Substitutions in a minibinder against a DUF2185 domain-containing protein

The target was a DUF2185 domain-containing protein from Bacteroidales.

Target sequence: MKLKEEQKNKSVLTTSYVLTNGSPVTFVLYDEDGDWQLFGEEDVTDDEDAYLVSVDEILEMEPALRKLPDLQPGQAATREKDSTRWFIVEEEK

Starting binder sequence: SRPNMSPAERMARGYKKFLINNNEAFIKVLEKIENEKHKAKIEEIIKKLKDLLSKTLGATKLKEIHKLFREGIKVILEAQDLIEKIEEEEAAQ

Computed backbone of the complex, before any changes:
Amino acid sequence: MKLKEEQKNKSVLTTSYVLTNGSPVTFVLYDEDGDWQLFGEEDVTDDEDAYLVSVDEILEMEPALRKLPDLQPGQAATREKDSTRWFIVEEEK
Amino acid sequence: SRPNMSPAERMARGYKKFLINNNEAFIKVLEKIENEKHKAKIEEIIKKLKDLLSKTLGATKLKEIHKLFREGIKVILEAQDLIEKIEEEEAAQ
Repeated sequence: MKLKEEQKNKSVLTTSYVLTNGSPVTFVLYDEDGDWQLFGEEDVTDDEDAYLVSVDEILEMEPALRKLPDLQPGQAATREKDSTRWFIVEEEK
Repeated sequence: SRPNMSPAERMARGYKKFLINNNEAFIKVLEKIENEKHKAKIEEIIKKLKDLLSKTLGATKLKEIHKLFREGIKVILEAQDLIEKIEEEEAAQ
């Protein structure tokens, strides 16, 4: 599934660094529970660093996510912060 | 559903499942490769993945799991690069 094809009001996991500090989203995990996790290069060090936003909100905040390839649960993708080219981090499926 | 997990709990659970499943999958793939040129590197990566799997199985806190996740992604990318290199070399023969 591509993130841009998700329901607009679906909640996704992100960090305070992305939401408050405007940090670029450089890593996406579509996890085995069906949660999307979107974060940058900052370390997640406390429980309070984790937040929920809508798909619609994070796509507006980080346009590079519109270029995210099709991911299955358990797959991740990464990019350089100044590029819109995503690289899939995948196990053999 | 009845139980409401916090954003931090969902994040940690997703990281842990990803690490366990991907480390196990890459170990299985790497163990099947018979390649004398790259044998030592394959064994090195398998050792790293097994060490990370062992640590991940025992980890419970988001901070610890996030550190293991970042380290695990580096090793998975190293494994992915090696597998692609071997496939390209074998296809060129």

All structures and binding outcomes described here were computational estimates, and none was measured.

1. M11T left predicted affinity about the same, so the starting design remained the baseline. In helix 1 of the binder, Met11 had lain against target Leu13, Gln37 and Ala50. The shorter threonine kept the packing and backbone hydrogen bond with Gln37 and traded the other two contacts for target Phe39, which may have offset the loss.

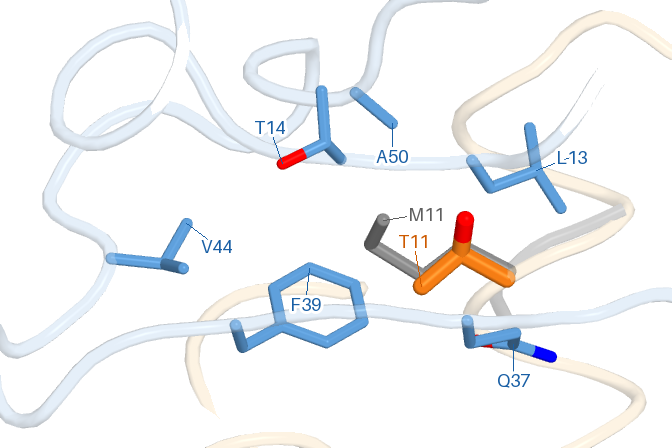
M11T near target Leu13, Gln37, Phe39 and Ala50, with the old side chain in gray, the new one in orange and target residues in blue. Here and below, any dashes link polar atoms that lie close in one sampled model; only those that persist from model to model count as bonds in the text.

2. F26Y made little difference to predicted affinity and was not kept. The helix 1 phenylalanine had rested on target Glu90 and Glu91, whereas tyrosine formed a hydrogen bond to the Glu90 backbone. The polar contact was apparently worth about as much as the packing it replaced.

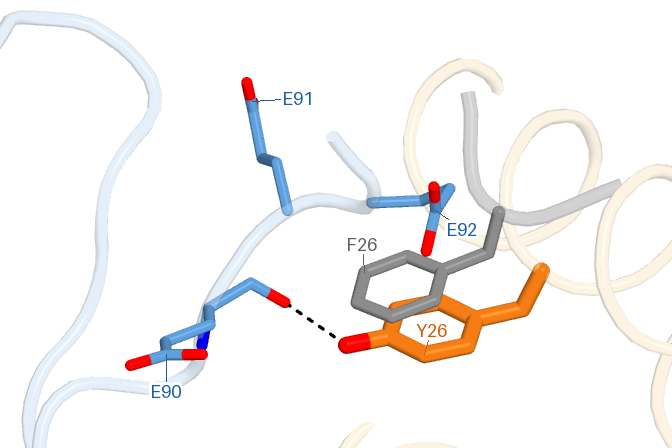
F26Y beside target Glu90, Glu91 and Glu92.

3. With F18L, predicted affinity fell sharply. Binder Phe18, in helix 1, had spanned Leu29, Gly74 and Ala76 on the target's strands, but leucine reached only Leu29. Glycine and alanine leave room for a broad ring to lie close to the backbone, and the smaller, branched side chain probably covered this surface poorly.

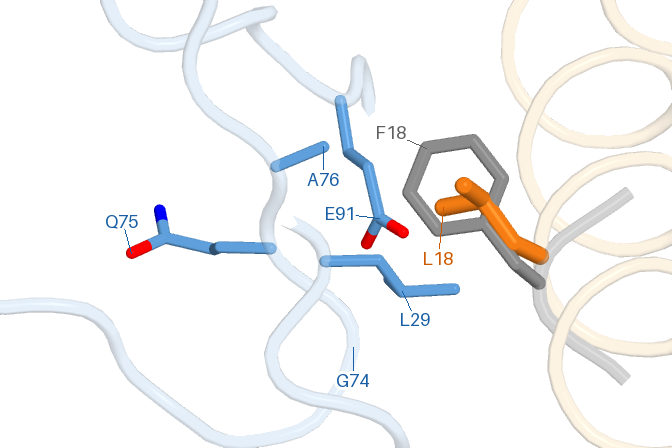
F18L with target Leu29, Gly74 and Ala76.

4. R13S held predicted affinity level, and the baseline stood. In helix 1, a salt bridge to target Asp33 gave way to a serine hydrogen bond with the same residue, while binder Leu77 and Gln80 picked up contacts with target Phe87. The positive charge seemed dispensable.

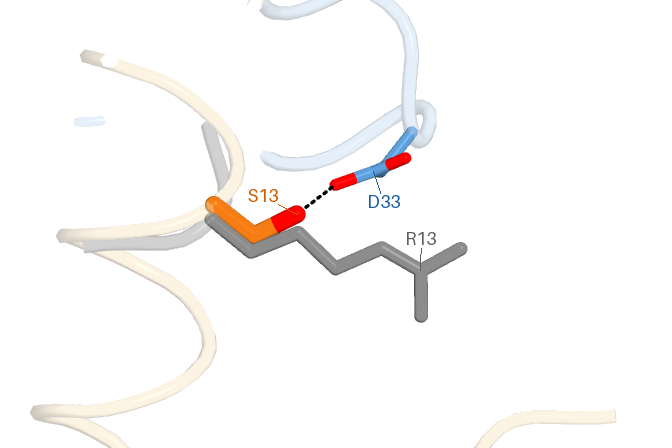
R13S next to target Asp33.

5. G14R caused a steep fall in predicted affinity. Binder Gly14, in helix 1, had only grazed target Leu29, Asp31, Asp33 and Gln37. The variant could not be placed reliably on the target, so its contacts were unknown. A plausible reading was that the helix approached too closely here to admit a long side chain.

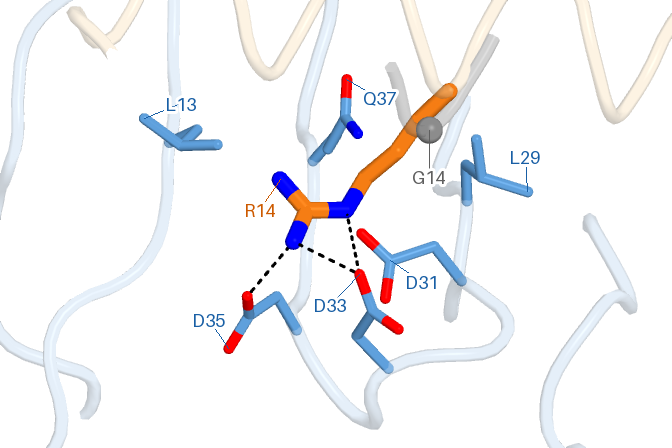
The G14R site amid target Leu29, Asp31, Asp33 and Gln37.

6. After I76L, predicted affinity rose, and this variant became the baseline. Both isomers touched target Val89 from helix 3, so the local contacts did not explain the gain. Elsewhere, binder Tyr15 gained a hydrogen bond to target Gln37 and binder Phe69 left target Phe27, suggesting that the altered branching let the interface settle differently.

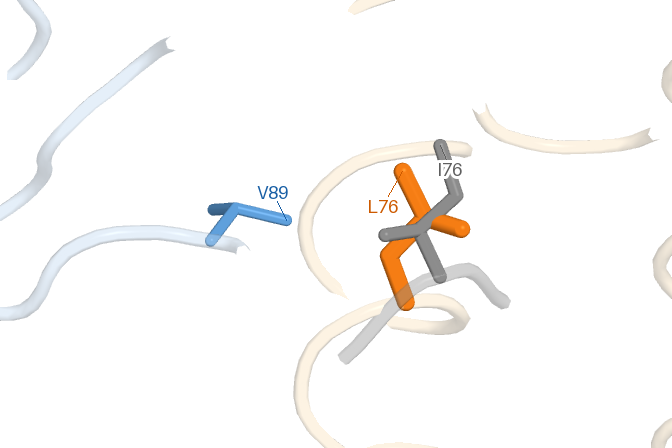
I76L against target Val89.

7. R10P+F18V sent predicted affinity far below the baseline. Binder Arg10 had formed a salt bridge with target Asp35, and binder Phe18 had covered target Leu29, Gly74, Gln75, Ala76 and Val89. No trustworthy model of the new complex emerged. Proline can distort a helix and valine is much smaller than phenylalanine, but their effects could not be separated.

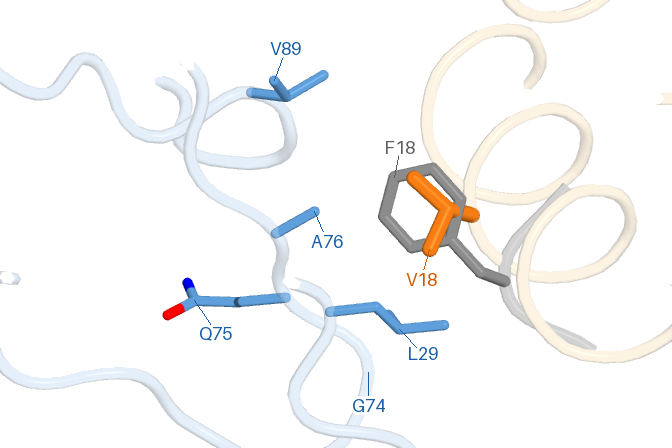
The F18V site with target Leu29, Gly74, Ala76 and Val89.

8. H66N raised predicted affinity and joined I76L in the baseline. The helix 3 histidine had contacted target Phe39, Asp43 and Val44. Asparagine gave up Phe39 but added a hydrogen bond to the Val44 backbone, so its compact amide may have suited this target loop better. Other contacts shifted too, including loss of the bond between binder Tyr15 and target Gln37.

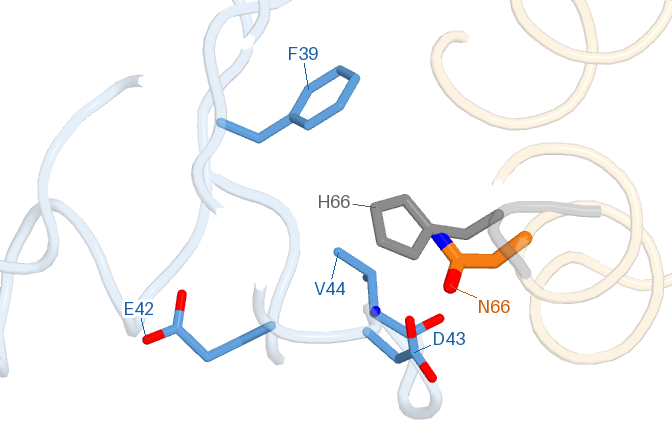
H66N near target Phe39, Asp43 and Val44.

9. With Y15I+R70K, predicted affinity rose, and both substitutions were carried forward. In helix 1, Tyr15 had touched target Leu29, Gln37 and Phe39, whereas isoleucine met only Phe39. In helix 3, Lys70 lost arginine's salt bridge to target Asp43 and moved its packing from target Phe39 and Glu41 to Phe27. It also added the Glu41 backbone to its hydrogen-bond partners, target Gly40 and Glu42, an arrangement suited to an ammonium group. Neither substitution could be credited alone.

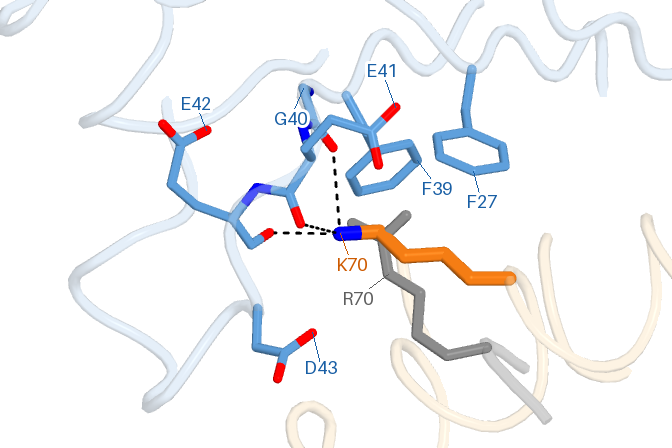
R70K with target Phe27 and the stretch from Phe39 to Asp43.

10. G14K lowered predicted affinity greatly. Where glycine had made only glancing contact, lysine formed salt bridges to target Asp31, Asp33 and Asp35. However, binder Pro7, Ala8 and Arg10 lost their respective contacts with target Leu52, Asp47 and Asp35. Taken with G14R, this suggested that bulk here displaced helix 1 at a cost that complementary charge could not repay.

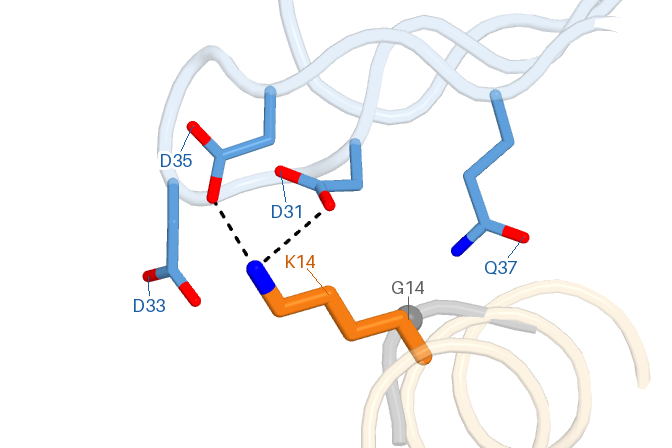
G14K among target Asp31, Asp33, Asp35 and Gln37.

11. F18Q+F26K brought a large fall in predicted affinity. Binder Gln18 kept target Leu29 and hydrogen-bonded to the Gly74 backbone but lost Ala76 and Val89. Binder Lys26 exchanged packing against target Glu92 for a salt bridge to Glu90, and binder Ile15 and Phe69 both left target Phe39. The F18L result pointed to loss of the Phe18 ring as a likely cause, although this pair did not isolate it.

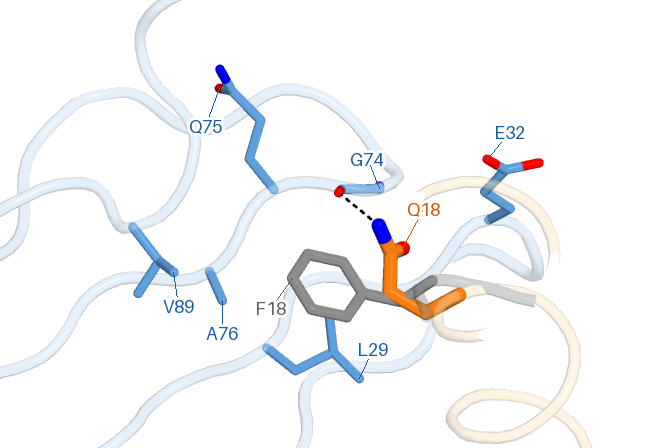
F18Q beside target Leu29, Gly74, Ala76 and Val89.

12. K70I scarcely moved predicted affinity, and lysine was retained. Isoleucine stayed against target Phe27 but lost the hydrogen bonds to the backbone of Gly40, Glu41 and Glu42. Either those bonds contributed little, or new packing, such as binder Phe69 on target Phe27, made up for them.

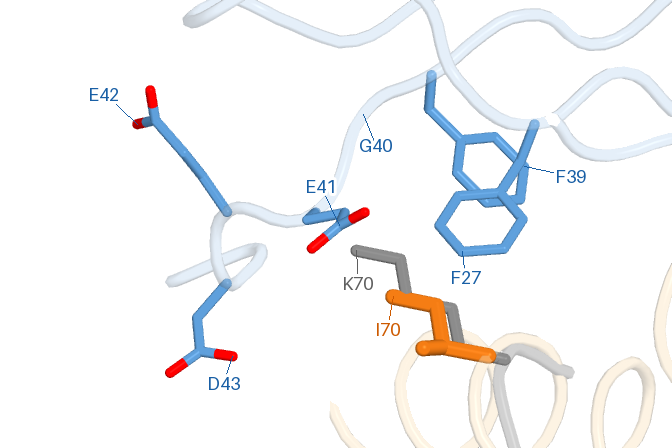
K70I near target Phe27, Gly40, Glu41 and Glu42.

13. For R10M, predicted affinity was essentially unchanged, and the baseline stayed. The helix 1 salt bridge to target Asp35 was replaced by a hydrophobic contact with target Leu13, apparently an even exchange.

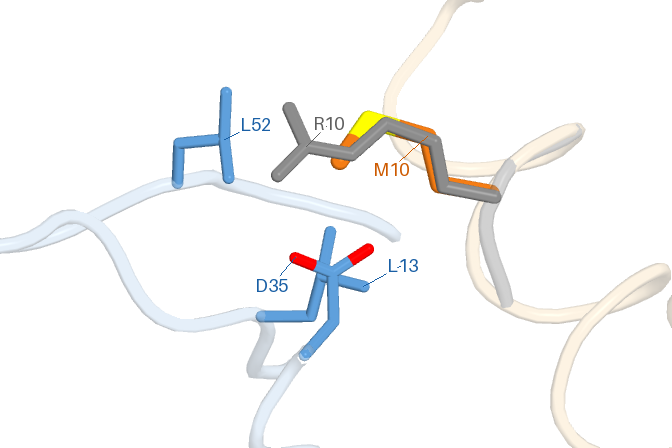
R10M with target Leu13, Asp35 and Leu52.

14. F26Y, now made on the updated baseline, again left predicted affinity steady and was set aside. Tyrosine preserved the ring's contact with target Glu92 and added a hydrogen bond to the Glu90 backbone. Such a bond may gain little on a loop where water can serve as a partner instead.

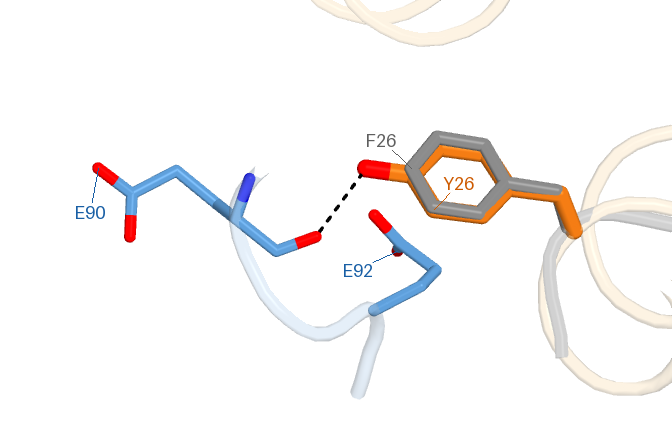
F26Y alongside target Glu90 and Glu92.

15. With I15F, predicted affinity fell steeply. The ring kept target Phe39 and also reached Leu29, but binder Phe26 and Ile73 lost touch with target Glu92 and Ala76, respectively. The larger residue may have disturbed the seating of both helices. That would fit the earlier gain when Tyr15 was replaced, though R70K accompanied that change, and the contacts did not account for so large a fall.

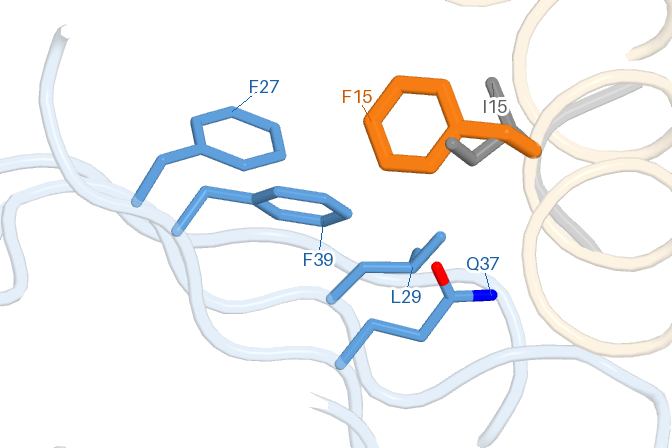
I15F near target Phe27, Leu29, Gln37 and Phe39.

16. R13E had no appreciable effect on predicted affinity and was not adopted. It removed the salt bridge to target Asp33 and put a negative charge beside that carboxylate. Tolerance of both serine and glutamate implied that binder position 13 contributed little, perhaps because solvent screened its charge.

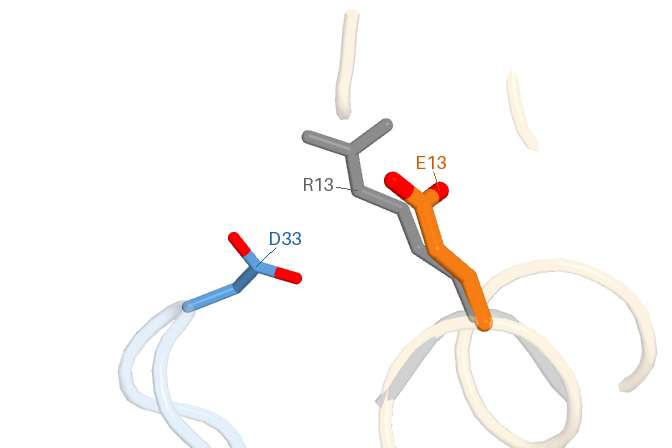
R13E beside target Asp33.

17. K17S gave about the same predicted affinity as the baseline, which was kept. Lys17, in helix 1, had formed a salt bridge with target Asp33, while serine merely brushed target Glu32. This ion pair also appeared expendable.

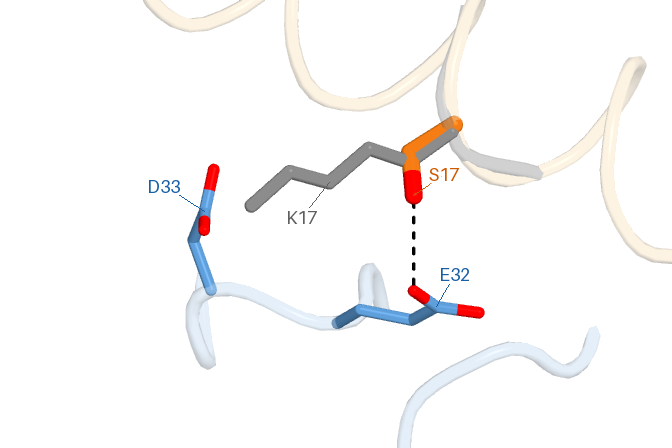
K17S with target Glu32 and Asp33.

The best design overall was variant 9, carrying Y15I+H66N+R70K+I76L. Its predicted affinity was far above that of the starting design, and its interface was modelled with confidence.

Final binder sequence: SRPNMSPAERMARGIKKFLINNNEAFIKVLEKIENEKHKAKIEEIIKKLKDLLSKTLGATKLKEINKLFKEGIKVLLEAQDLIEKIEEEEAAQ

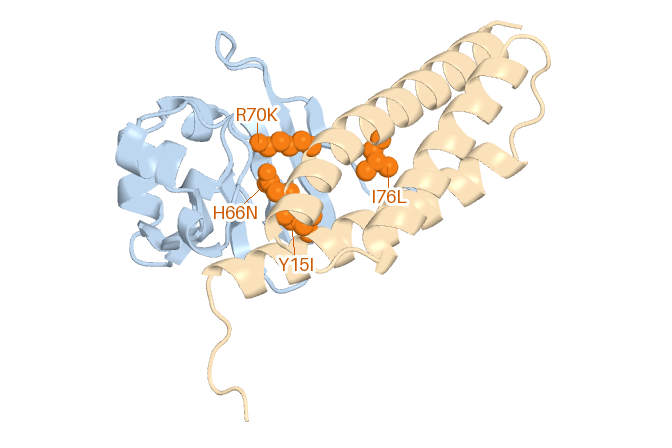
The whole final complex, with the target in pale blue, the binder in pale orange and the side chains that differ from the start as orange spheres.

The predictions favored a binder that laid hydrophobic side chains from helices 1 and 3 across the target's strands. Helix 1 was the more demanding. It did best with glycine at position 14, isoleucine at 15 against target Phe39, and phenylalanine at 18 over target Leu29, Gly74, Ala76 and Val89. On helix 3, the predictions preferred Asn66, bonded to the target Val44 backbone, and Leu76 against target Val89, while position 70 accepted lysine or isoleucine against target Phe27. Binder Phe69, Ile73 and Leu77 completed the modelled hydrophobic face but were not varied.

Binder positions 10, 11, 13, 17 and 26 tolerated the single substitutions tried, and individual salt bridges to target Asp33 or Asp35 seemed to matter little. The changes to avoid for predicted affinity were long side chains at position 14, even with complementary charge, phenylalanine at 15, and smaller or polar replacements for Phe18.